# Side-chain replacements in a minibinder against a DUF4258 domain-containing protein

The target was an archaeal DUF4258 domain-containing protein.

Target sequence: MNIENIYNDMLKLKEQVKELIYNERYAIQWHHILSHHPNITESDIINGLLYGLYKPDQEIDGRYISWSRMNYPPRLIRIVFKVDETDAGSFVRVITAFDEE

Starting binder: MDEEIFEELLEFMENYIRDREVEEAREALERSPAFRELARLMSEAGFTDEEKQPVFEMLLFVIVLVDPDDPEAGEKAIEQVKEYAERVAREKAQ

Here is the predicted structure of the unmutated complex.
Amino acid sequence: MNIENIYNDMLKLKEQVKELIYNERYAIQWHHILSHHPNITESDIINGLLYGLYKPDQEIDGRYISWSRMNYPPRLIRIVFKVDETDAGSFVRVITAFDEE
Amino acid sequence: MDEEIFEELLEFMENYIRDREVEEAREALERSPAFRELARLMSEAGFTDEEKQPVFEMLLFVIVLVDPDDPEAGEKAIEQVKEYAERVAREKAQ
């Protein structure tokens, strides 16, 4: 594990994700999220992706987790995501999200 | 920078990281005596607040990513943060 490389990689990923979100290039897998966490909103997910702490998924290469605290109601949100590459370009795929009090 | 302070940081992290949420880890690290001493030493070496931030975030990554049951991984990770901080300090001394 190289901590400086992880730090730099997460900075680059966050800038990439921020640009993709601002260009509306993202997709959220809602049916999975709502079956277990019905109160998570798109705003929760977007704010978490913009402002949360990113870390790599230790088990799945190319998958990442954003951790953020929401205020109303107070919750810790974890967002599991990846950046998909398609013929039309990159986009953020939100695989699932969790909330905890 | 003193190797002893990074060893104190690692000890704090090993005792802290088993069951903590990211935001709790952030607050605990910011308030820890070891990090506050490191921040003071970084100021003495000429770090701006902006230059301290990568060091703080790398320490947070050690807390949230390193397996607490693998002390060799923790030691290697903290040494990397120390080497980064020392590199910045050397650049500022030139």
């Amino acid at each position: 594990m190289n901590i400086e490389n992880i730090y730099n990689d997460m900075l680059k990923l966050k800038e990439q994700v921020k640009e993709l979100i601002y260009n509306e290039r993202y997709a959220i897998q809602w049916h999975h999220i709502l079956s277990h966490h019905p109160n998570i909103t798109e705003s929760d997910i977007i704010n978490g992706l913009l402002y949360g702490l990113y870390k790599p998924d230790q088990e799945i290469d190319g998958r990442y987790i954003s951790w953020s605290r929401m205020n109303y109601p107070p919750r810790l949100i974890r967002i599991v995501f990846k950046v998909d590459e398609t013929d039309a370009g990159s986009f953020v795929r939100v695989i699932t999200a969790f909330d905890e009090e | 920078m003193d190797e002893e302070i990074f060893e104190e940081l690692l000890e704090f992290m090993e005792n802290y990281i088993r069951d903590r949420e990211v935001e709790e880890a952030r607050e605990a690290l910011e308030r820890s005596p070891a990090f506050r001493e490191l921040a003071r030493l970084m100021s003495e070496a000429g770090f701006t607040d902006e230059e301290k931030q990568p060091v703080f975030e790398m320490l947070l990554f050690v807390i949230v990513l390193v397996d607490p049951d693998d002390p060799e991984a923790g030691e290697k990770a903290i040494e990397q943060v120390k080497e980064y901080a020392e590199r910045v300090a050397r650049e500022k001394a030139q």

All structures and binding outcomes below were computed, not measured.

Round 1. The starting binder, the first reference, received E8R/F61L. Its E8 had no stable target contact, whereas F61, in helix 4, lay against target Y7, M10 and K55. Here the pair kept predicted binding steady and was not retained. R8 also stayed off the target, and L61 held Y7 and K55 but not M10. Binder E23 gained a salt bridge to target R69, and binder E57 met target L53. Leucine seemed an adequate substitute for the ring.

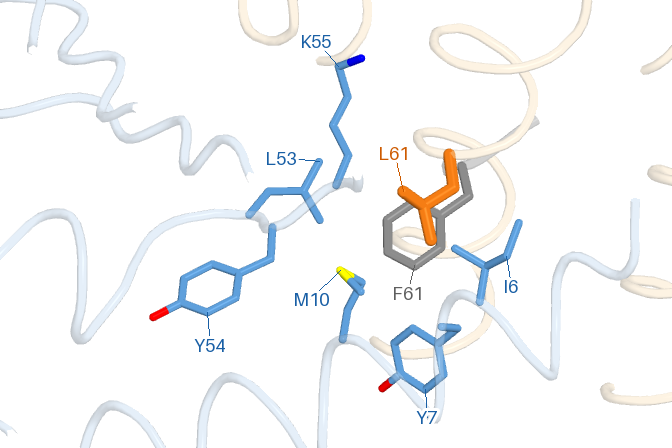
F61L near target Y7, M10 and K55, with the old side chain gray, the new one orange and target residues blue. Here and below, any dashes link polar atoms that lie close in one sampled model; the text follows the consensus of the predictions, so the two can differ.

Round 2. L65W replaced a leucine that touched target M1, I6, K55 and P56 and made a backbone hydrogen bond with Q58. With this variant, binding was expected to fall far below the reference. No reliable pose emerged, so new contacts could not be assigned. The rigid indole was probably too bulky for the site.

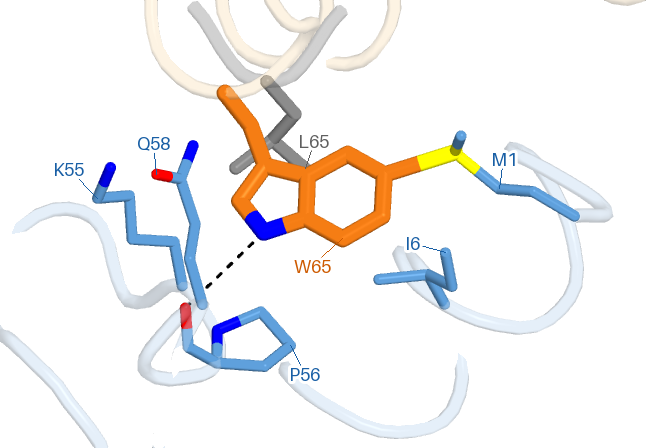
L65W with target M1, I6, K55, P56 and Q58.

Round 3. V66I lengthened a loop residue that rested on target M1. Compared with the reference, it was predicted to reduce affinity. Isoleucine touched the same methionine, leaving the loss unexplained by the contacts.

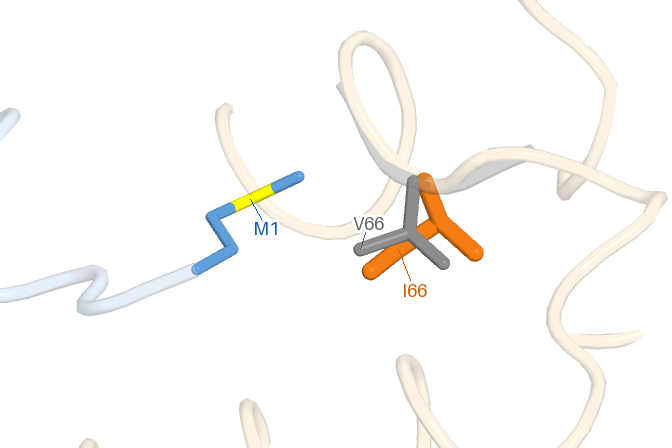
V66I beside target M1.

Round 4. F35V removed an aromatic ring from helix 3, at a position with no lasting target contact. The replacement greatly enhanced predicted affinity, and the variant became the reference. V35 did not engage the target either, but binder E14 and N15 gained backbone hydrogen bonds with target R69, binder Y16 settled on target L53, and binder V22 left target W67. The smaller side chain may have let the helices repack and present helix 1 more favorably.

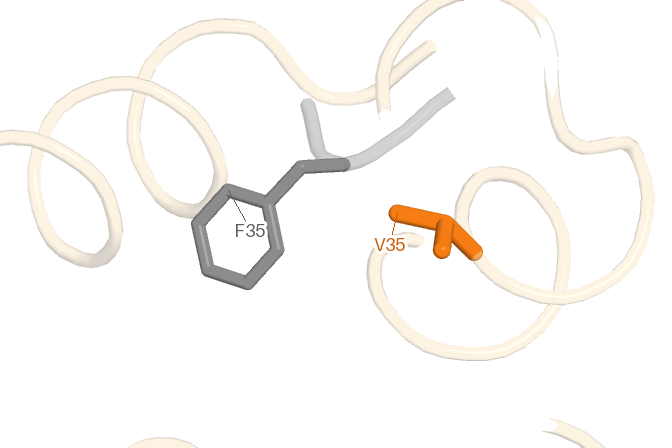
F35V, with the old binder laid onto the new pose and no target residue near enough to draw.

Round 5. The binder was changed by Y16F/Q80L. Its Y16 had leaned on target L53 and W67, and its Q80 had hydrogen-bonded to the backbone of target M1 and I3. What followed was an impairment of predicted binding. F16 kept both partners and added a backbone hydrogen bond with target R78, while binder F61 and V81 reached target I3. L80, however, only grazed the target's N-terminus. Loss of the glutamine amide was a plausible cause, although neither replacement was tested alone.

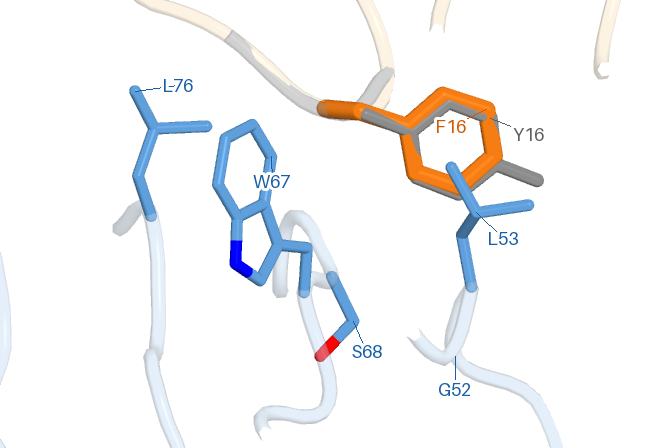
Y16F near target L53, W67 and L76.

Round 6. E14I/F61S altered a glutamate with a backbone hydrogen bond to target R69 and a ring now surrounded by target I6, Y7, M10, Y54 and K55. With both in place, the modelled binder appeared to underperform the reference by a wide margin. I14 preserved the bond, but S61 made no stable contact. Binder I17 also left target W67, while binder V66 met target M1. Most likely, serine was too small and polar to cover the surface that the ring had buried.

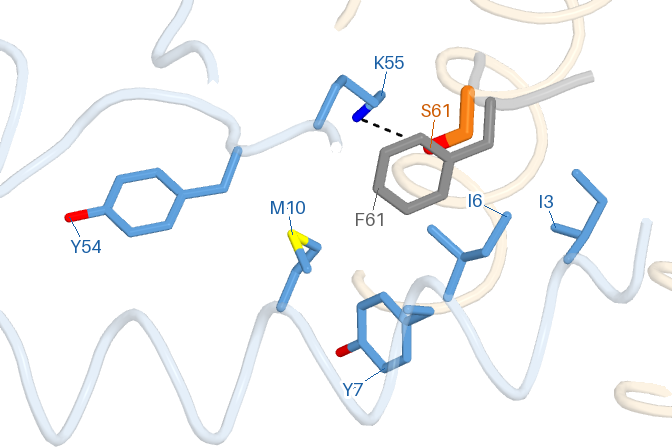
F61S among target I6, Y7, M10, Y54 and K55.

Round 7. R87M replaced the helix 5 arginine that formed a salt bridge with target E4. Here the replacement sharply lowered predicted binding. M87 did not hold the target, and the pose shifted. The helix 1 contacts gained in round 4 disappeared, binder V22 returned to target W67, and target R69 paired with binder E23 while lying near the like-charged binder R26. The bridge to E4 therefore seemed to help orient the whole binder.

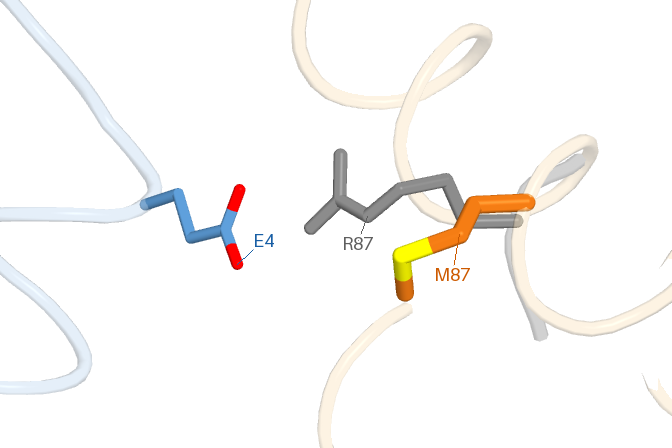
R87M with target E4.

Round 8. E21R/F61V reversed a charge that had only brushed target R78 and shortened the side chain lying among target I6, Y7, M10, Y54 and K55. For this variant, binding was expected to decrease greatly relative to the reference. Neither new residue kept a stable contact, though binder E57 gained a hydrogen bond to target Y7. Together with round 6, this suggested that position 61 needed reach as well as hydrophobicity.

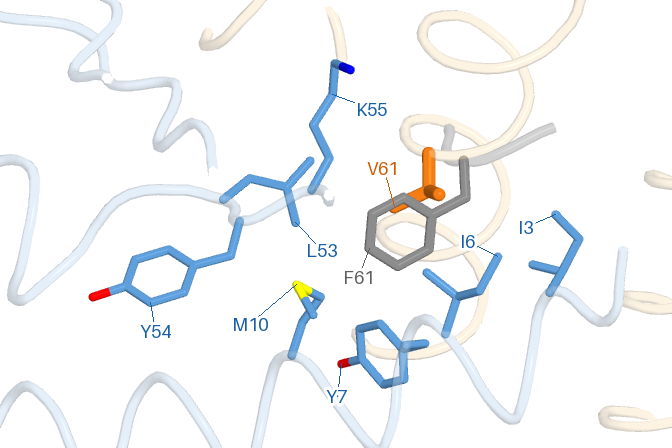
F61V with target I6, Y7, M10, Y54 and K55.

Round 9. F61L/V64S changed the same phenylalanine together with a helix 4 valine that lay against target K55 and W67. The pair, compared with the reference, was predicted to enhance affinity, and both were carried forward into a new reference. L61 touched target Y7 and K55, and S64 kept the valine's partners. Binder E57 hydrogen-bonded to target Y7, binder L60 reached target W67, and binder L65 traded target K55 for P56, while binder I17 lost a backbone hydrogen bond with target R69. Smaller side chains may have let helix 4 seat better. The level result in round 1 hinted that V64S mattered, but that round had a different reference and a different second replacement.

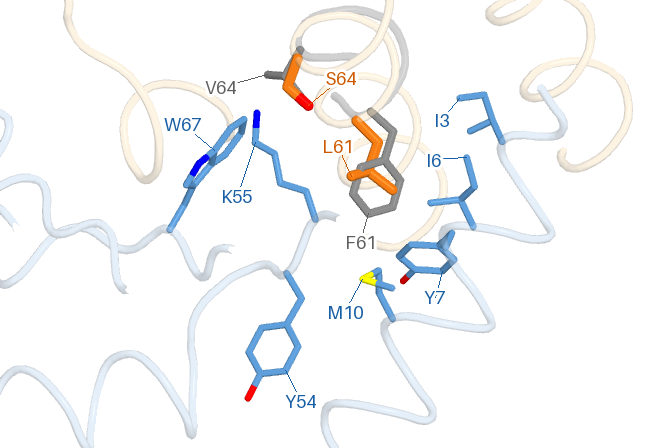
F61L/V64S near target Y7, K55 and W67.

Round 10. I17D/R87V replaced a loop isoleucine resting on target W67 and the arginine paired with target E4. The double replacement reduced predicted affinity. Neither D17 nor V87 engaged the target, and binder E21 moved away from the like-charged target E100. The lost salt bridge echoed round 7, but uncovering the tryptophan could also have contributed.

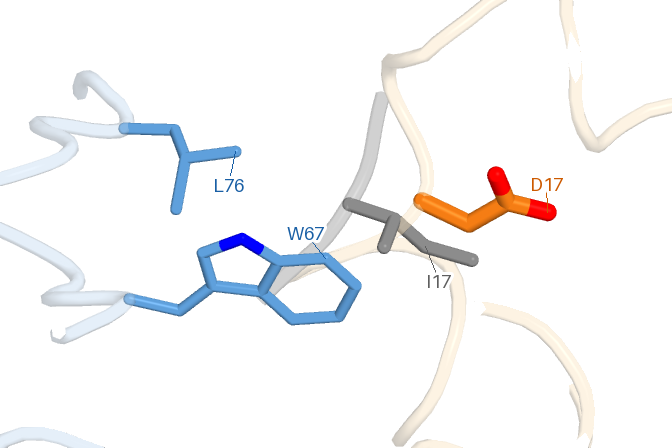
I17D near target W67 and L76.

Round 11. The binder was changed by R18H/M58A. Its loop residue R18 had formed a salt bridge with target E100, and its M58 had spanned target I3, E4 and Y7. The computed result was weaker binding. H18 contacted target L76, E100 and E101, hydrogen-bonding to the backbone of the last, whereas A58 scarcely reached I3 and Y7. Binder Y84 lost target E4, and binder L61 gained target I6. Reduced packing on the target's N-terminal helix was the likelier cause, although M58A was not isolated.

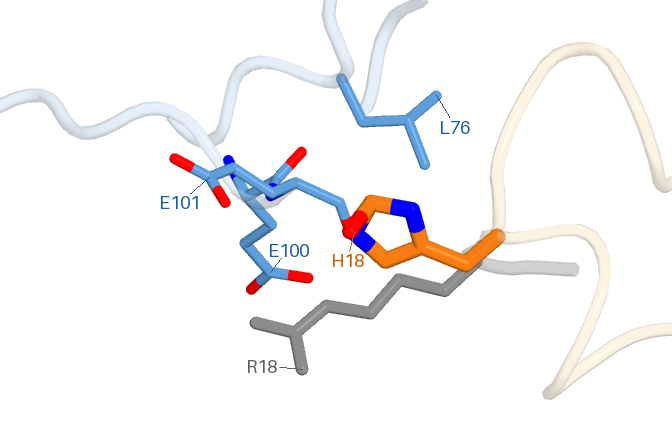
R18H with target L76, E100 and E101.

Round 12. L65P replaced the leucine that now touched target M1, I6, P56 and Q58 and had a backbone hydrogen bond with Q58. With proline in place, the binder appeared to fall short of the reference in predicted affinity. P65 only skimmed target K55 and Q58, and the bond was gone. Binder L60 and S64 lost target W67 and K55, respectively. Proline, which lacks an amide hydrogen, probably distorted the end of helix 4.

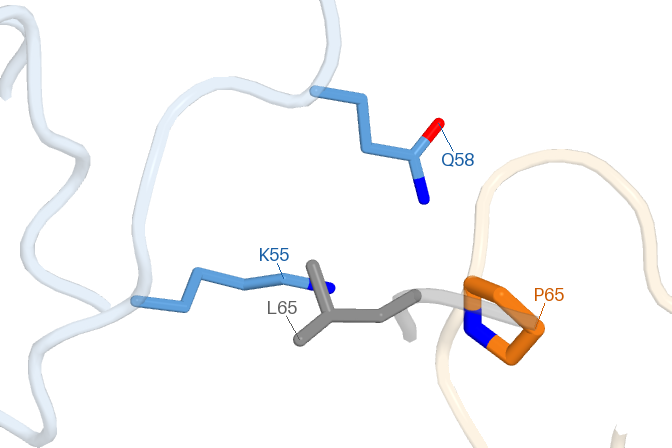
L65P near target K55 and Q58, with the old binder laid onto the new pose.

Round 13. E14Q/R18V neutralized two residues, one with a backbone hydrogen bond to target R69 and the other bridged to target E100. Here predicted binding held steady, and the reference stood. Both interactions vanished, with Q14 merely brushing target L76 and V18 brushing L76, E100 and E101. Binder V66 met target M1 and binder E21 drew away from target E100, which may have offset the losses.

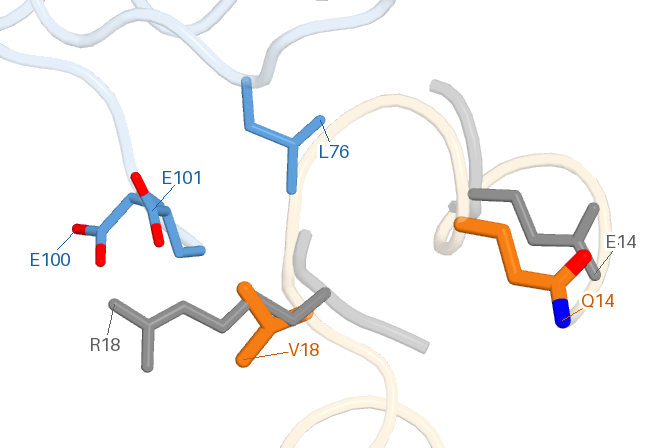
E14Q/R18V near target L76, E100 and E101.

Round 14. R18P alone removed the arginine paired with target E100. The variant was expected to bind on a level with the reference and was not adopted. P18 rested on target L76 instead. A loop presumably accommodated proline more readily than helix 4 had.

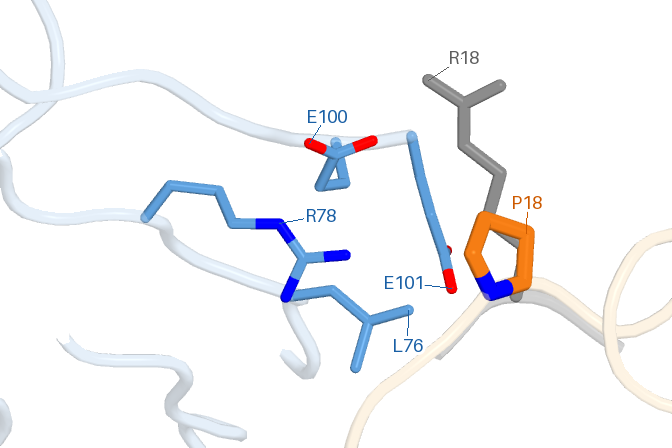
R18P with target L76, R78, E100 and E101.

Round 15. D19V/L60M changed an aspartate without stable target contact and a leucine lying across target L53 and W67. Compared with the reference, the pair was predicted to preserve affinity, and it was not kept. V19 remained off the target, M60 covered the same residues, and binder E21 again left target E100. The patch apparently accepted either hydrophobic side chain.

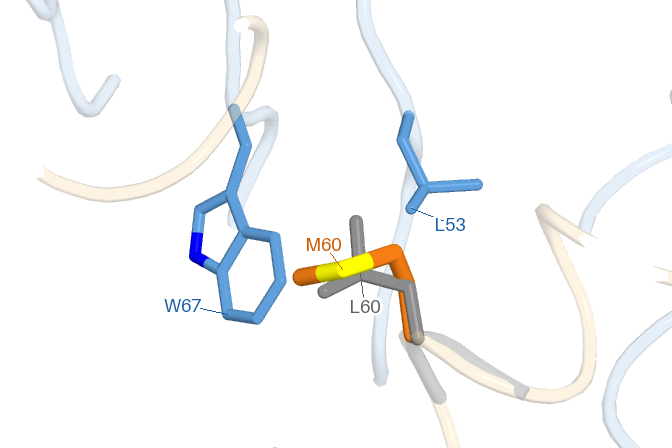
L60M beside target L53 and W67.

Round 16. R18L put an aliphatic residue in place of the arginine bridged to target E100. The replacement was neutral for predicted affinity, leaving the reference unchanged. L18 lay against target L76 and E100 without a charge pair. That bridge seemed to add little, perhaps because water competed for both charges.

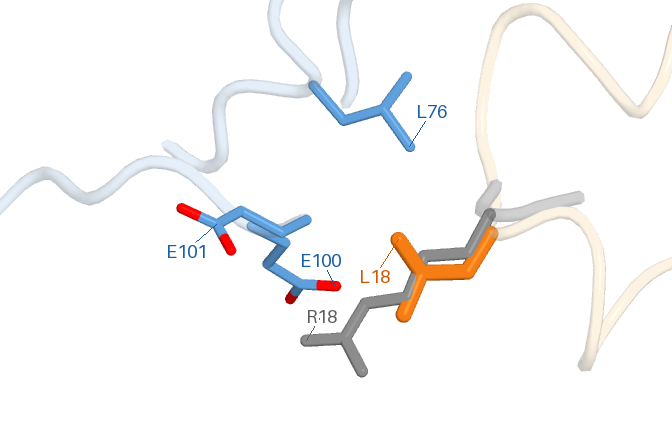
R18L with target L76, E100 and E101.

Round 17. The binder was changed by S64A, which removed the hydroxyl from a residue touching target K55 and W67. No net effect on predicted binding followed, and serine was retained. Alanine kept both contacts, suggesting that small size mattered more here than hydrogen bonding.

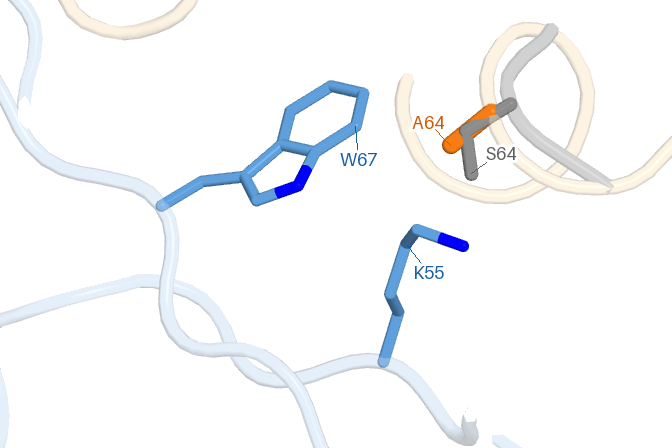
S64A beside target K55 and W67.

The best design was the reference established in round 9, carrying F35V/F61L/V64S. It had a confidently modelled interface and was predicted to bind far better than the starting binder.

Final binder: MDEEIFEELLEFMENYIRDREVEEAREALERSPAVRELARLMSEAGFTDEEKQPVFEMLLLVISLVDPDDPEAGEKAIEQVKEYAERVAREKAQ

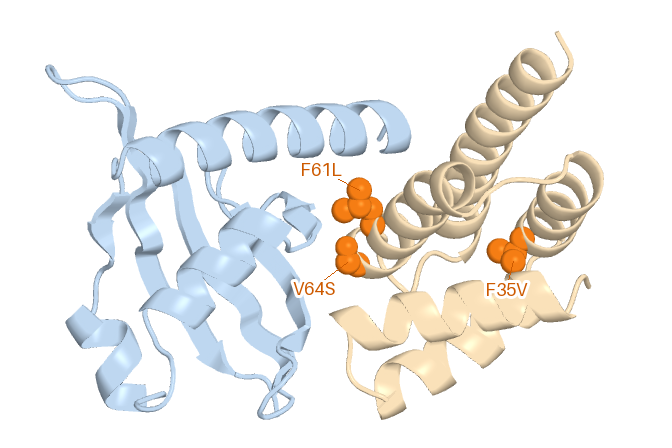
The final complex, with the target pale blue, the binder pale orange and the side chains that differ from the start as orange spheres.

The predictions favored a hydrophobic face on binder helix 4, with M58, L61, V62 and L65 against target I3, I6 and Y7, and leucine or methionine at binder position 60 over target L53 and W67. On the binder, position 61 suited leucine or phenylalanine, position 64 serine or alanine, and position 35, outside the interface, valine over phenylalanine. The favored polar anchors were binder R87, paired with target E4, and, less certainly, binder Q80, bonded to the target's N-terminal backbone. Binder position 18 was permissive. The predictions argued against tryptophan or proline at binder position 65, isoleucine at 66 and loss of the charge at 87. On the evidence of paired replacements only, they also disfavored short side chains at 58 and 61.